Reshaping a minibinder against a phytanoyl-CoA dioxygenase

The starting design is an 81-residue minibinder modelled against phytanoyl-CoA dioxygenase (PhyH) from Paenibacillus. Its second helix lies across the target's strands, and a third helix and a short strand extend the interface. All structures and binding effects here are model predictions, and experiments might show something different.

Target sequence: MGVEGVRIYRDSAFFKQPGAAATPMHQDNNYMLLDTDRSITAWIPLREVTASTGSLHFISRSHTLDNRGKTAKQNLKAAYRLGLEEMTYGGIGLGDVTFHAGWTLHNAPPNDTRDTREAMTMMYYEDGAVIVNPFGTDPTGHLNQYFGGQKTGETADTPFNPLVYTKDS

Starting binder sequence: MEEELERLAEVERILREMRRHPPRTREERLATAARYSQALLRVLPDEFRRENGGSPSAFFDALEVVFPPRNFRRLRRLLRR

Along the binder's second helix, Leu30, Ala33, Ser37 and Leu41 meet the target's Phe15, Met120, Met122 and Tyr124, respectively. The binder's Leu44, Phe59 and Phe67 gather around the target's Phe99. Every replacement below is made in the binder, on the best design so far.

The first trial changes leucine 30 to isoleucine and leucine 44 to proline. These second-helix leucines rest on the target's Phe15 and Phe99, respectively. For this pair, predicted binding is lower. The model finds no reliable placement for the binder. Proline lacks the backbone NH that a helix needs, making it a plausible cause, though the two effects cannot be separated here.

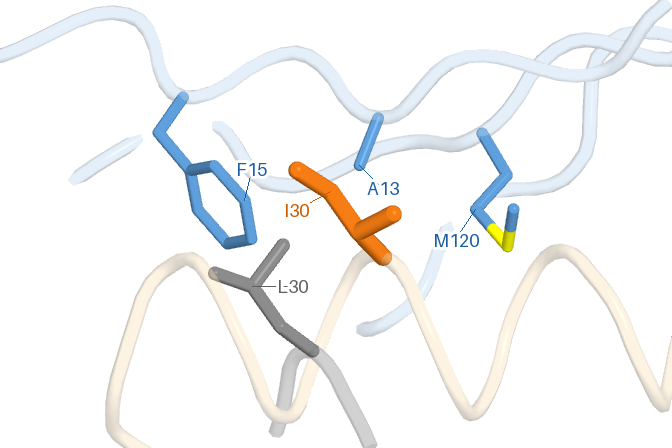
Leucine 30 to isoleucine, overlaid on the earlier pose near target Ala13, Phe15 and Met120, with the old side chain gray, the new one orange and target residues blue. Here and below, any dashes link polar atoms that lie close in one sampled model; the description keeps to bonds found in a majority of the models.

The next trial changes leucine 44 to alanine, phenylalanine 60 to leucine and valine 65 to isoleucine. Leu44 touches the target's Phe99, Phe60 in the third helix nestles among target residues including Val6, Ile40 and Tyr125, and Val65 in the strand has no lasting contact. Computed affinity following these replacements turns out lower. Again the binder has no dependable pose, perhaps because shrinking two interface side chains removes too much nonpolar surface.

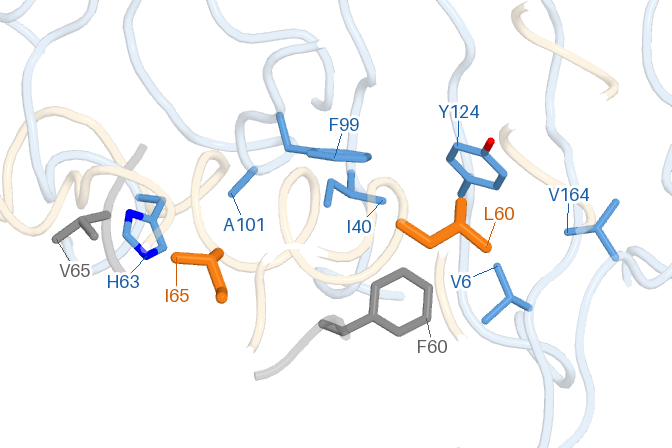
Phenylalanine 60 to leucine and valine 65 to isoleucine, overlaid on the earlier pose, with target residues including Val6, Ile40 and Phe99.

Another trial changes only valine 65 to leucine, at that unengaged strand position. This replacement leaves predicted binding about as it is. Leu65 just grazes the target's Arg61, and the binder shifts, gaining some contacts and losing others in what may be an even trade. The starting design stays.

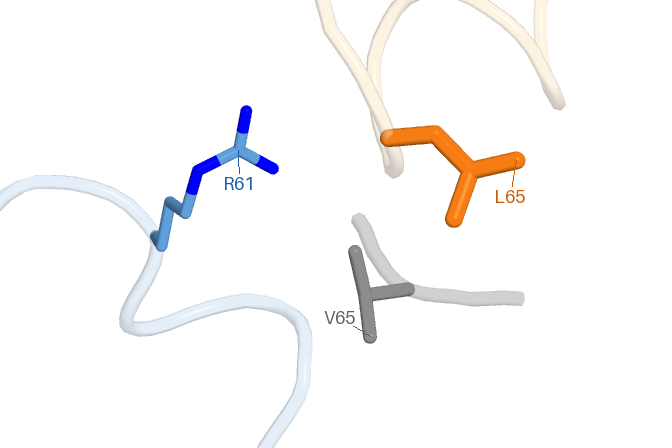
Valine 65 to leucine beside target Arg61, with the old binder overlaid on the new pose.

Next come leucine 44 to phenylalanine and phenylalanine 59 to tyrosine. Both old residues touch the target's Phe99, and Phe59 also reaches its Ile40. The variant is predicted to bind less strongly. No trustworthy pose emerges, and the added ring or hydroxyl may be hard to fit into this nonpolar cluster.

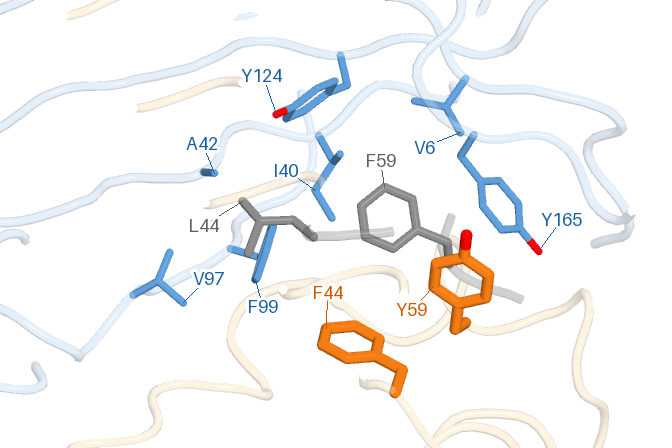
Leucine 44 to phenylalanine and phenylalanine 59 to tyrosine, with target residues including Ile40, Val97 and Phe99.

The following trial makes leucine 30 to isoleucine alone, where the leucine leans on the target's Phe15. Our calculations indicate that this favors complex formation. Ile30 settles against the target's Ala13 and Met120, so its branched shape seems to suit that patch. It is carried forward, and the result points to proline as the trouble in the first trial.

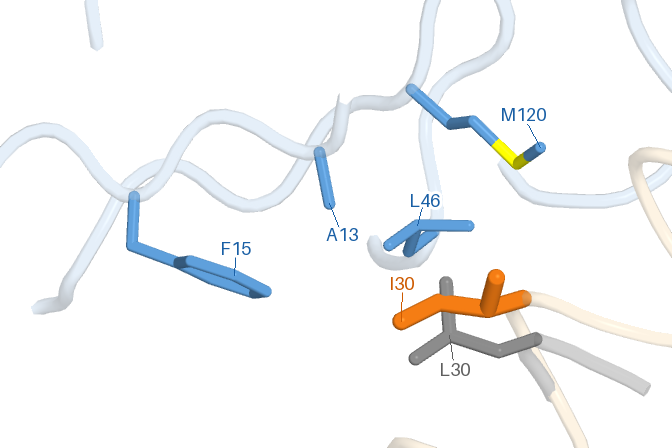
Leucine 30 to isoleucine among target Ala13, Phe15, Leu46 and Met120.

Now leucine 44 goes to methionine, leucine 63 to methionine and valine 65 to alanine. In the best design so far, both leucines touch the target's Phe99, and Val65 pairs with it backbone to backbone. The predicted consequence is weakened binding. Both methionines still reach Phe99, and Met63 adds the target's Ile40, but the pose changes and Ala65 loses the pairing. Alanine favors strands less than valine does, which may contribute.

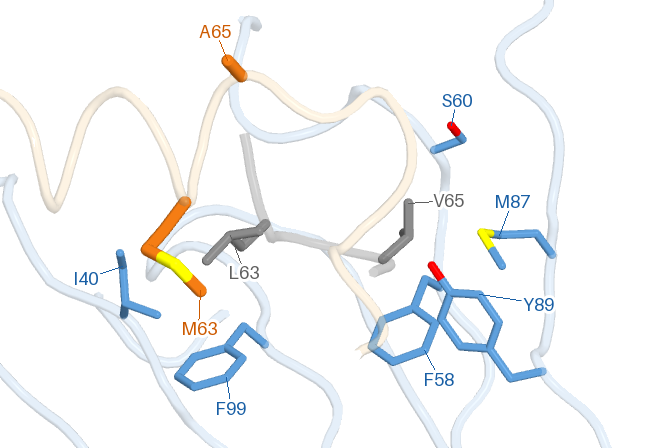
Leucine 63 to methionine and valine 65 to alanine, with target residues including Ile40, Tyr89 and Phe99.

The next trial changes alanine 34 to arginine, proline 45 to leucine and alanine 62 to glutamate. In the second helix, Ala34 touches the target's Met120 and Met122, and Pro45 its Tyr165, while Ala62 in the strand has no regular partner. For this set, predicted binding is higher. Arg34 keeps Met122 and forms a salt bridge with the target's Asp11. Leu45 keeps Tyr165 and adds the target's Val6, while Glu62 makes no lasting contact. Charge pairing and extra nonpolar packing could each help, and all three replacements are kept.

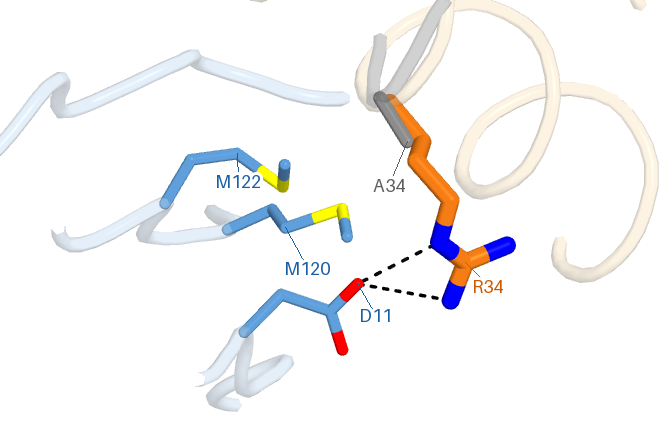
Alanine 34 to arginine with target Asp11, Met120 and Met122.

Then come isoleucine 30 to valine, tyrosine 36 to asparagine and leucine 45 to methionine. On the target, Ile30 touches Ala13 and Met120, Tyr36 lies on Gly95 and Val97 and hydrogen-bonds to the Gly95 backbone, and Leu45 meets Val6 and Tyr165. Computed affinity turns out essentially unchanged. Val30 trades Ala13 for the target's Leu46, Asn36 keeps the hydrogen bond without the packing, and Met45 retains both partners. These sites appear to allow some latitude, but the set is not adopted.

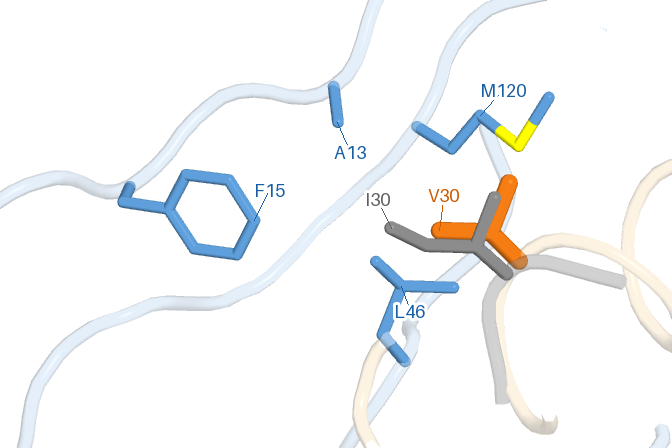
Isoleucine 30 to valine among target Ala13, Phe15, Leu46 and Met120.

Another trial changes arginine 42 to phenylalanine and proline 69 to glutamine. Arg42, in the second helix, hydrogen-bonds to the backbone of the target's Val164 and lies against its Tyr165. Pro69, in a loop, touches the target's Ile92 and Asp96. The pair leaves modelled binding much as it is. Phe42 packs against Val164 and Tyr165, possibly offsetting the lost hydrogen bond, while Gln69 only brushes the target. Neither is kept.

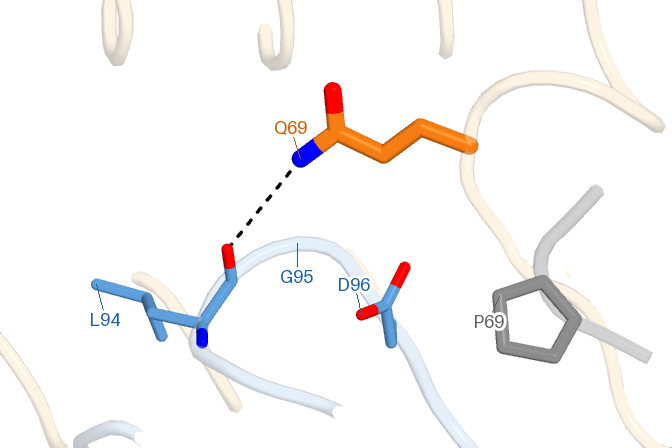
Proline 69 to glutamine near target Leu94, Gly95 and Asp96.

Next are serine 55 to tyrosine and glutamate 64 to serine. Ser55, in a loop, skims the target's Glu4. Glu64, in the strand, forms a salt bridge with the target's Arg61 and hydrogen bonds with its Ser60 and His63. The variant is expected to bind about as strongly. Tyr55 rests on Glu4, and Ser64 makes a backbone hydrogen bond to the target's Tyr89. The glutamate's polar contacts thus look replaceable, though the best design so far stands.

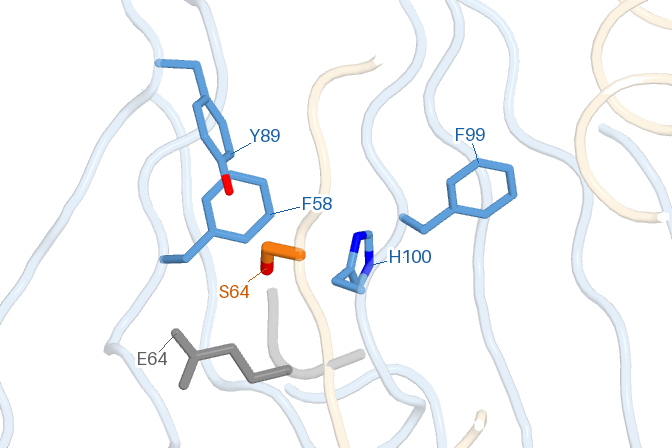
Glutamate 64 to serine with target Phe58, Tyr89, Phe99 and His100.

The following trial changes isoleucine 30 to leucine, leucine 45 to phenylalanine and phenylalanine 60 to leucine. Ile30 touches the target's Ala13 and Met120, Leu45 its Val6 and Tyr165, and Phe60 its pocket around Ile40 and Tyr125. Our calculations indicate that the set disfavors complex formation. Leu30 swaps Ala13 for the target's Leu46, and Phe45 keeps the same partners, but Leu60 loses the target's Val6, Ser39 and Tyr125. An underfilled pocket is a likely contributor, as is undoing the earlier gain at position 30.

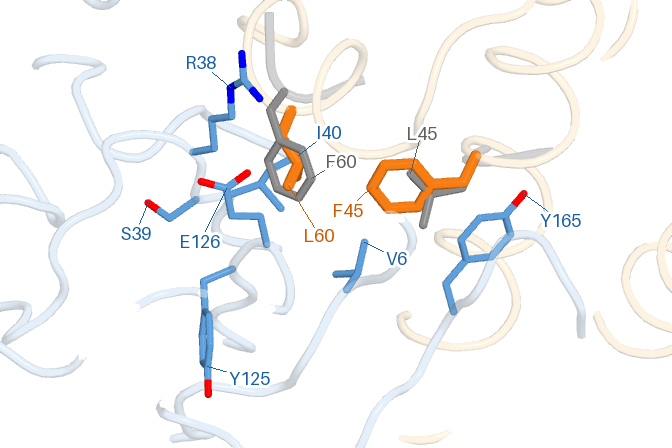
Phenylalanine 60 to leucine and leucine 45 to phenylalanine, with target residues including Val6, Ile40, Tyr125 and Tyr165.

Now glutamate 3 goes to arginine, arginine 29 to glycine and aspartate 61 to tryptophan. Glu3, in the first helix, hardly reaches the target's Asp168. Arg29 touches the target's Leu46 and forms a salt bridge with its Glu118, but lies near the like-charged Arg47. Asp61 pairs with the target's Arg38. The predicted consequence is preserved binding. Arg3 touches the target's Ser169, while Gly29 and Trp61 make only glancing contact. The lost salt bridges may be worth little, or relief of repulsion may compensate. The set is not carried forward.

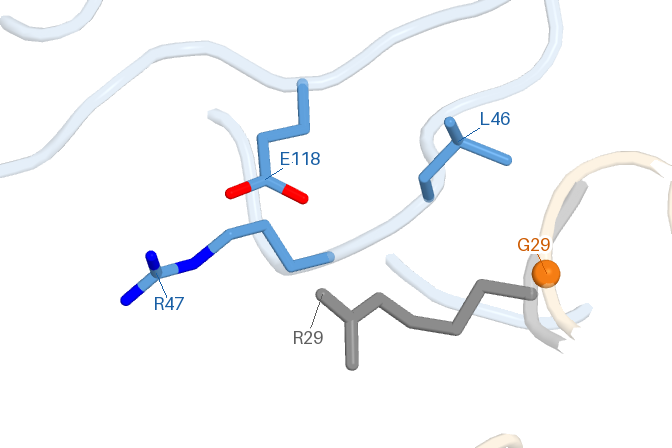
Arginine 29 to glycine near target Leu46, Arg47 and Glu118.

The next trial changes serine 37 to alanine and phenylalanine 67 to arginine. Ser37 lies on the target's Ile44 and Met122 and hydrogen-bonds to its Tyr124, while Phe67, just past the strand, touches its Phe99. For these replacements, predicted binding is higher. Ala37 sits against the target's Ile44 and Val97, and Arg67 lies along its Tyr89 and Thr98, with a backbone hydrogen bond to Tyr89. Alanine may suit both the helix and its nonpolar neighbors, and arginine may allow the loop a better position. Both are kept, with neither tested alone.

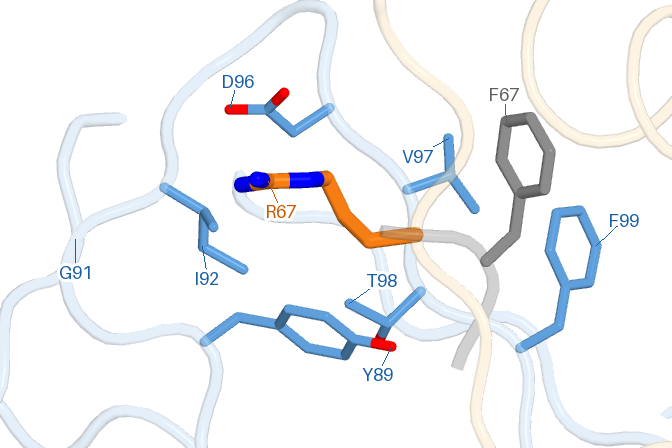
Phenylalanine 67 to arginine, with target residues including Tyr89, Asp96, Thr98 and Phe99.

Then come phenylalanine 59 to arginine, glutamate 64 to tyrosine and valine 66 to leucine. Phe59 touches the target's Ile40, Glu64 hydrogen-bonds to its Ser60 and Arg61, and Val66 pairs with its Phe99 through the backbone. Computed affinity following these replacements turns out lower. The strand slides, so that Tyr64 pairs with Phe99 and Leu66 with the target's Val97. Arg59 holds no lasting contact, suggesting that a charge is a poor substitute for the ring at this nonpolar site.

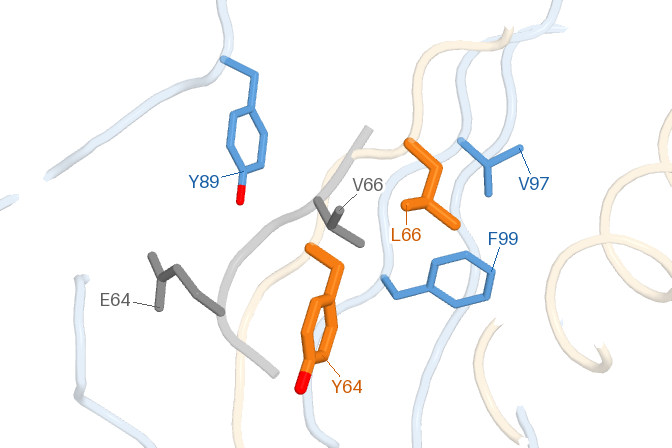
Glutamate 64 to tyrosine and valine 66 to leucine with target Tyr89, Val97 and Phe99.

Another trial changes glutamate 64 to methionine, valine 65 to leucine and leucine 75 to alanine. Glu64 again starts at the target's Ser60 and Arg61, Val65 touches its Phe58 and Tyr89, and Leu75, in the fourth helix, has no regular target contact. This set strengthens predicted binding. Met64 pairs backbone to backbone with the target's Phe99 and packs against it, Leu65 lies on its Tyr89 and Thr98, and Ala75 remains unengaged. The binder's Phe59 also regains Phe99. The strand may now align with better nonpolar packing, although leucine 65 alone was neutral in the starting design. All three are carried forward.

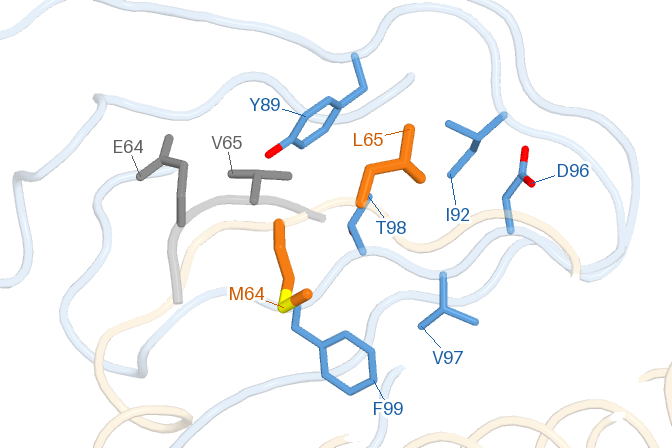
Glutamate 64 to methionine and valine 65 to leucine, with target residues including Tyr89, Thr98 and Phe99.

Next is proline 68 to arginine, in the loop, where the proline skims the target's Gly95 and Asp96. The variant is predicted to bind about as strongly. Arg68 makes backbone hydrogen bonds with both, but the binder's Tyr36 loses its own bond to Gly95. Gains and losses seem to cancel, and proline stays.

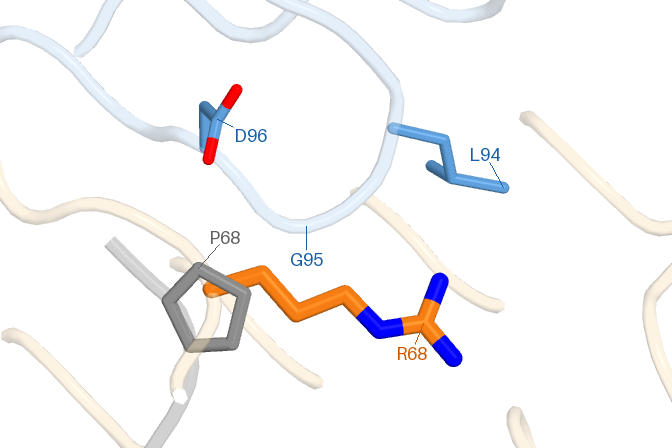
Proline 68 to arginine near target Leu94, Gly95 and Asp96.

The following trial changes methionine 64 to tyrosine, arginine 67 to phenylalanine and proline 68 to arginine. Met64 pairs with the target's Phe99, Arg67 now forms a salt bridge with its Asp96, and Pro68 skims that same loop. Our calculations indicate that the set disfavors complex formation. Arg68 takes over the salt bridge and Phe67 pairs with the target's Val97, but Tyr64 moves to its Phe58 and Met87. The binder's Glu62 also loses its backbone bond to the target's Ala101, so disrupted strand alignment is a plausible cause.

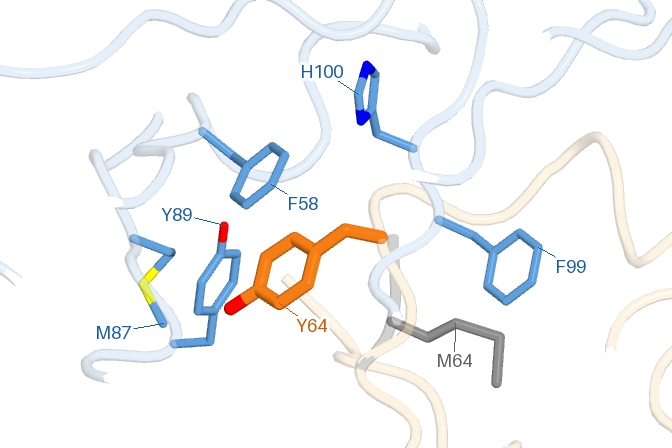
Methionine 64 to tyrosine, with target residues including Phe58, Met87 and Phe99.

The best design overall carries Ile30, Arg34, Ala37, Leu45, Glu62, Met64, Leu65, Arg67 and Ala75. It is predicted to bind far better than the start, with a confidently modelled interface.

Final binder sequence: MEEELERLAEVERILREMRRHPPRTREERIATARRYAQALLRVLLDEFRRENGGSPSAFFDELMLVRPPRNFRRARRLLRR

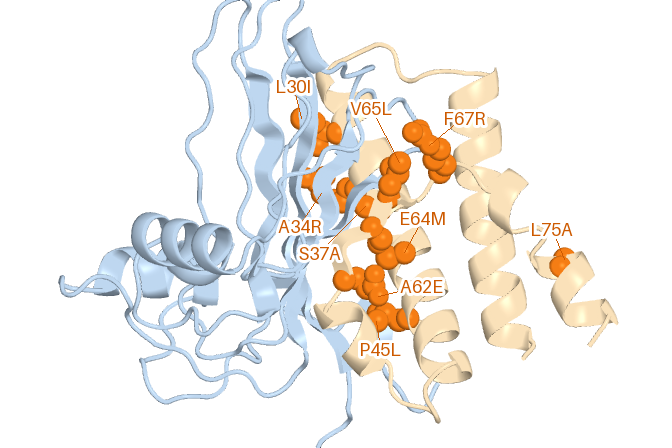
The final complex, with the target pale blue, the binder pale orange and side chains that differ from the start as orange spheres.

For this target, the predictions favor a helix with nonpolar side chains facing the strands: isoleucine at binder position 30 for target Ala13 and Met120, a small residue at 37 for Ile44, and leucines at 44 and 45 for Phe99 and for Val6 and Tyr165. They favor phenylalanines at binder positions 59 and 60, both of which rest on the target's Ile40. They also favor a strand whose positions 62, 64 and 66 pair with the backbones of target Ala101, Phe99 and Val97, with methionine at 64 and leucine at 65, and arginines at 34 and 67 facing target Asp11 and Asp96. Of the adopted replacements, only isoleucine 30 shows a predicted gain on its own.

The predictions argue against replacing the binder's Leu44, especially with proline, shrinking Phe60, putting a polar or charged group at 59, or placing tyrosine at 64, though each was tried only alongside other changes. Extra contacts at the edges of the interface bring little predicted benefit when others are lost in exchange.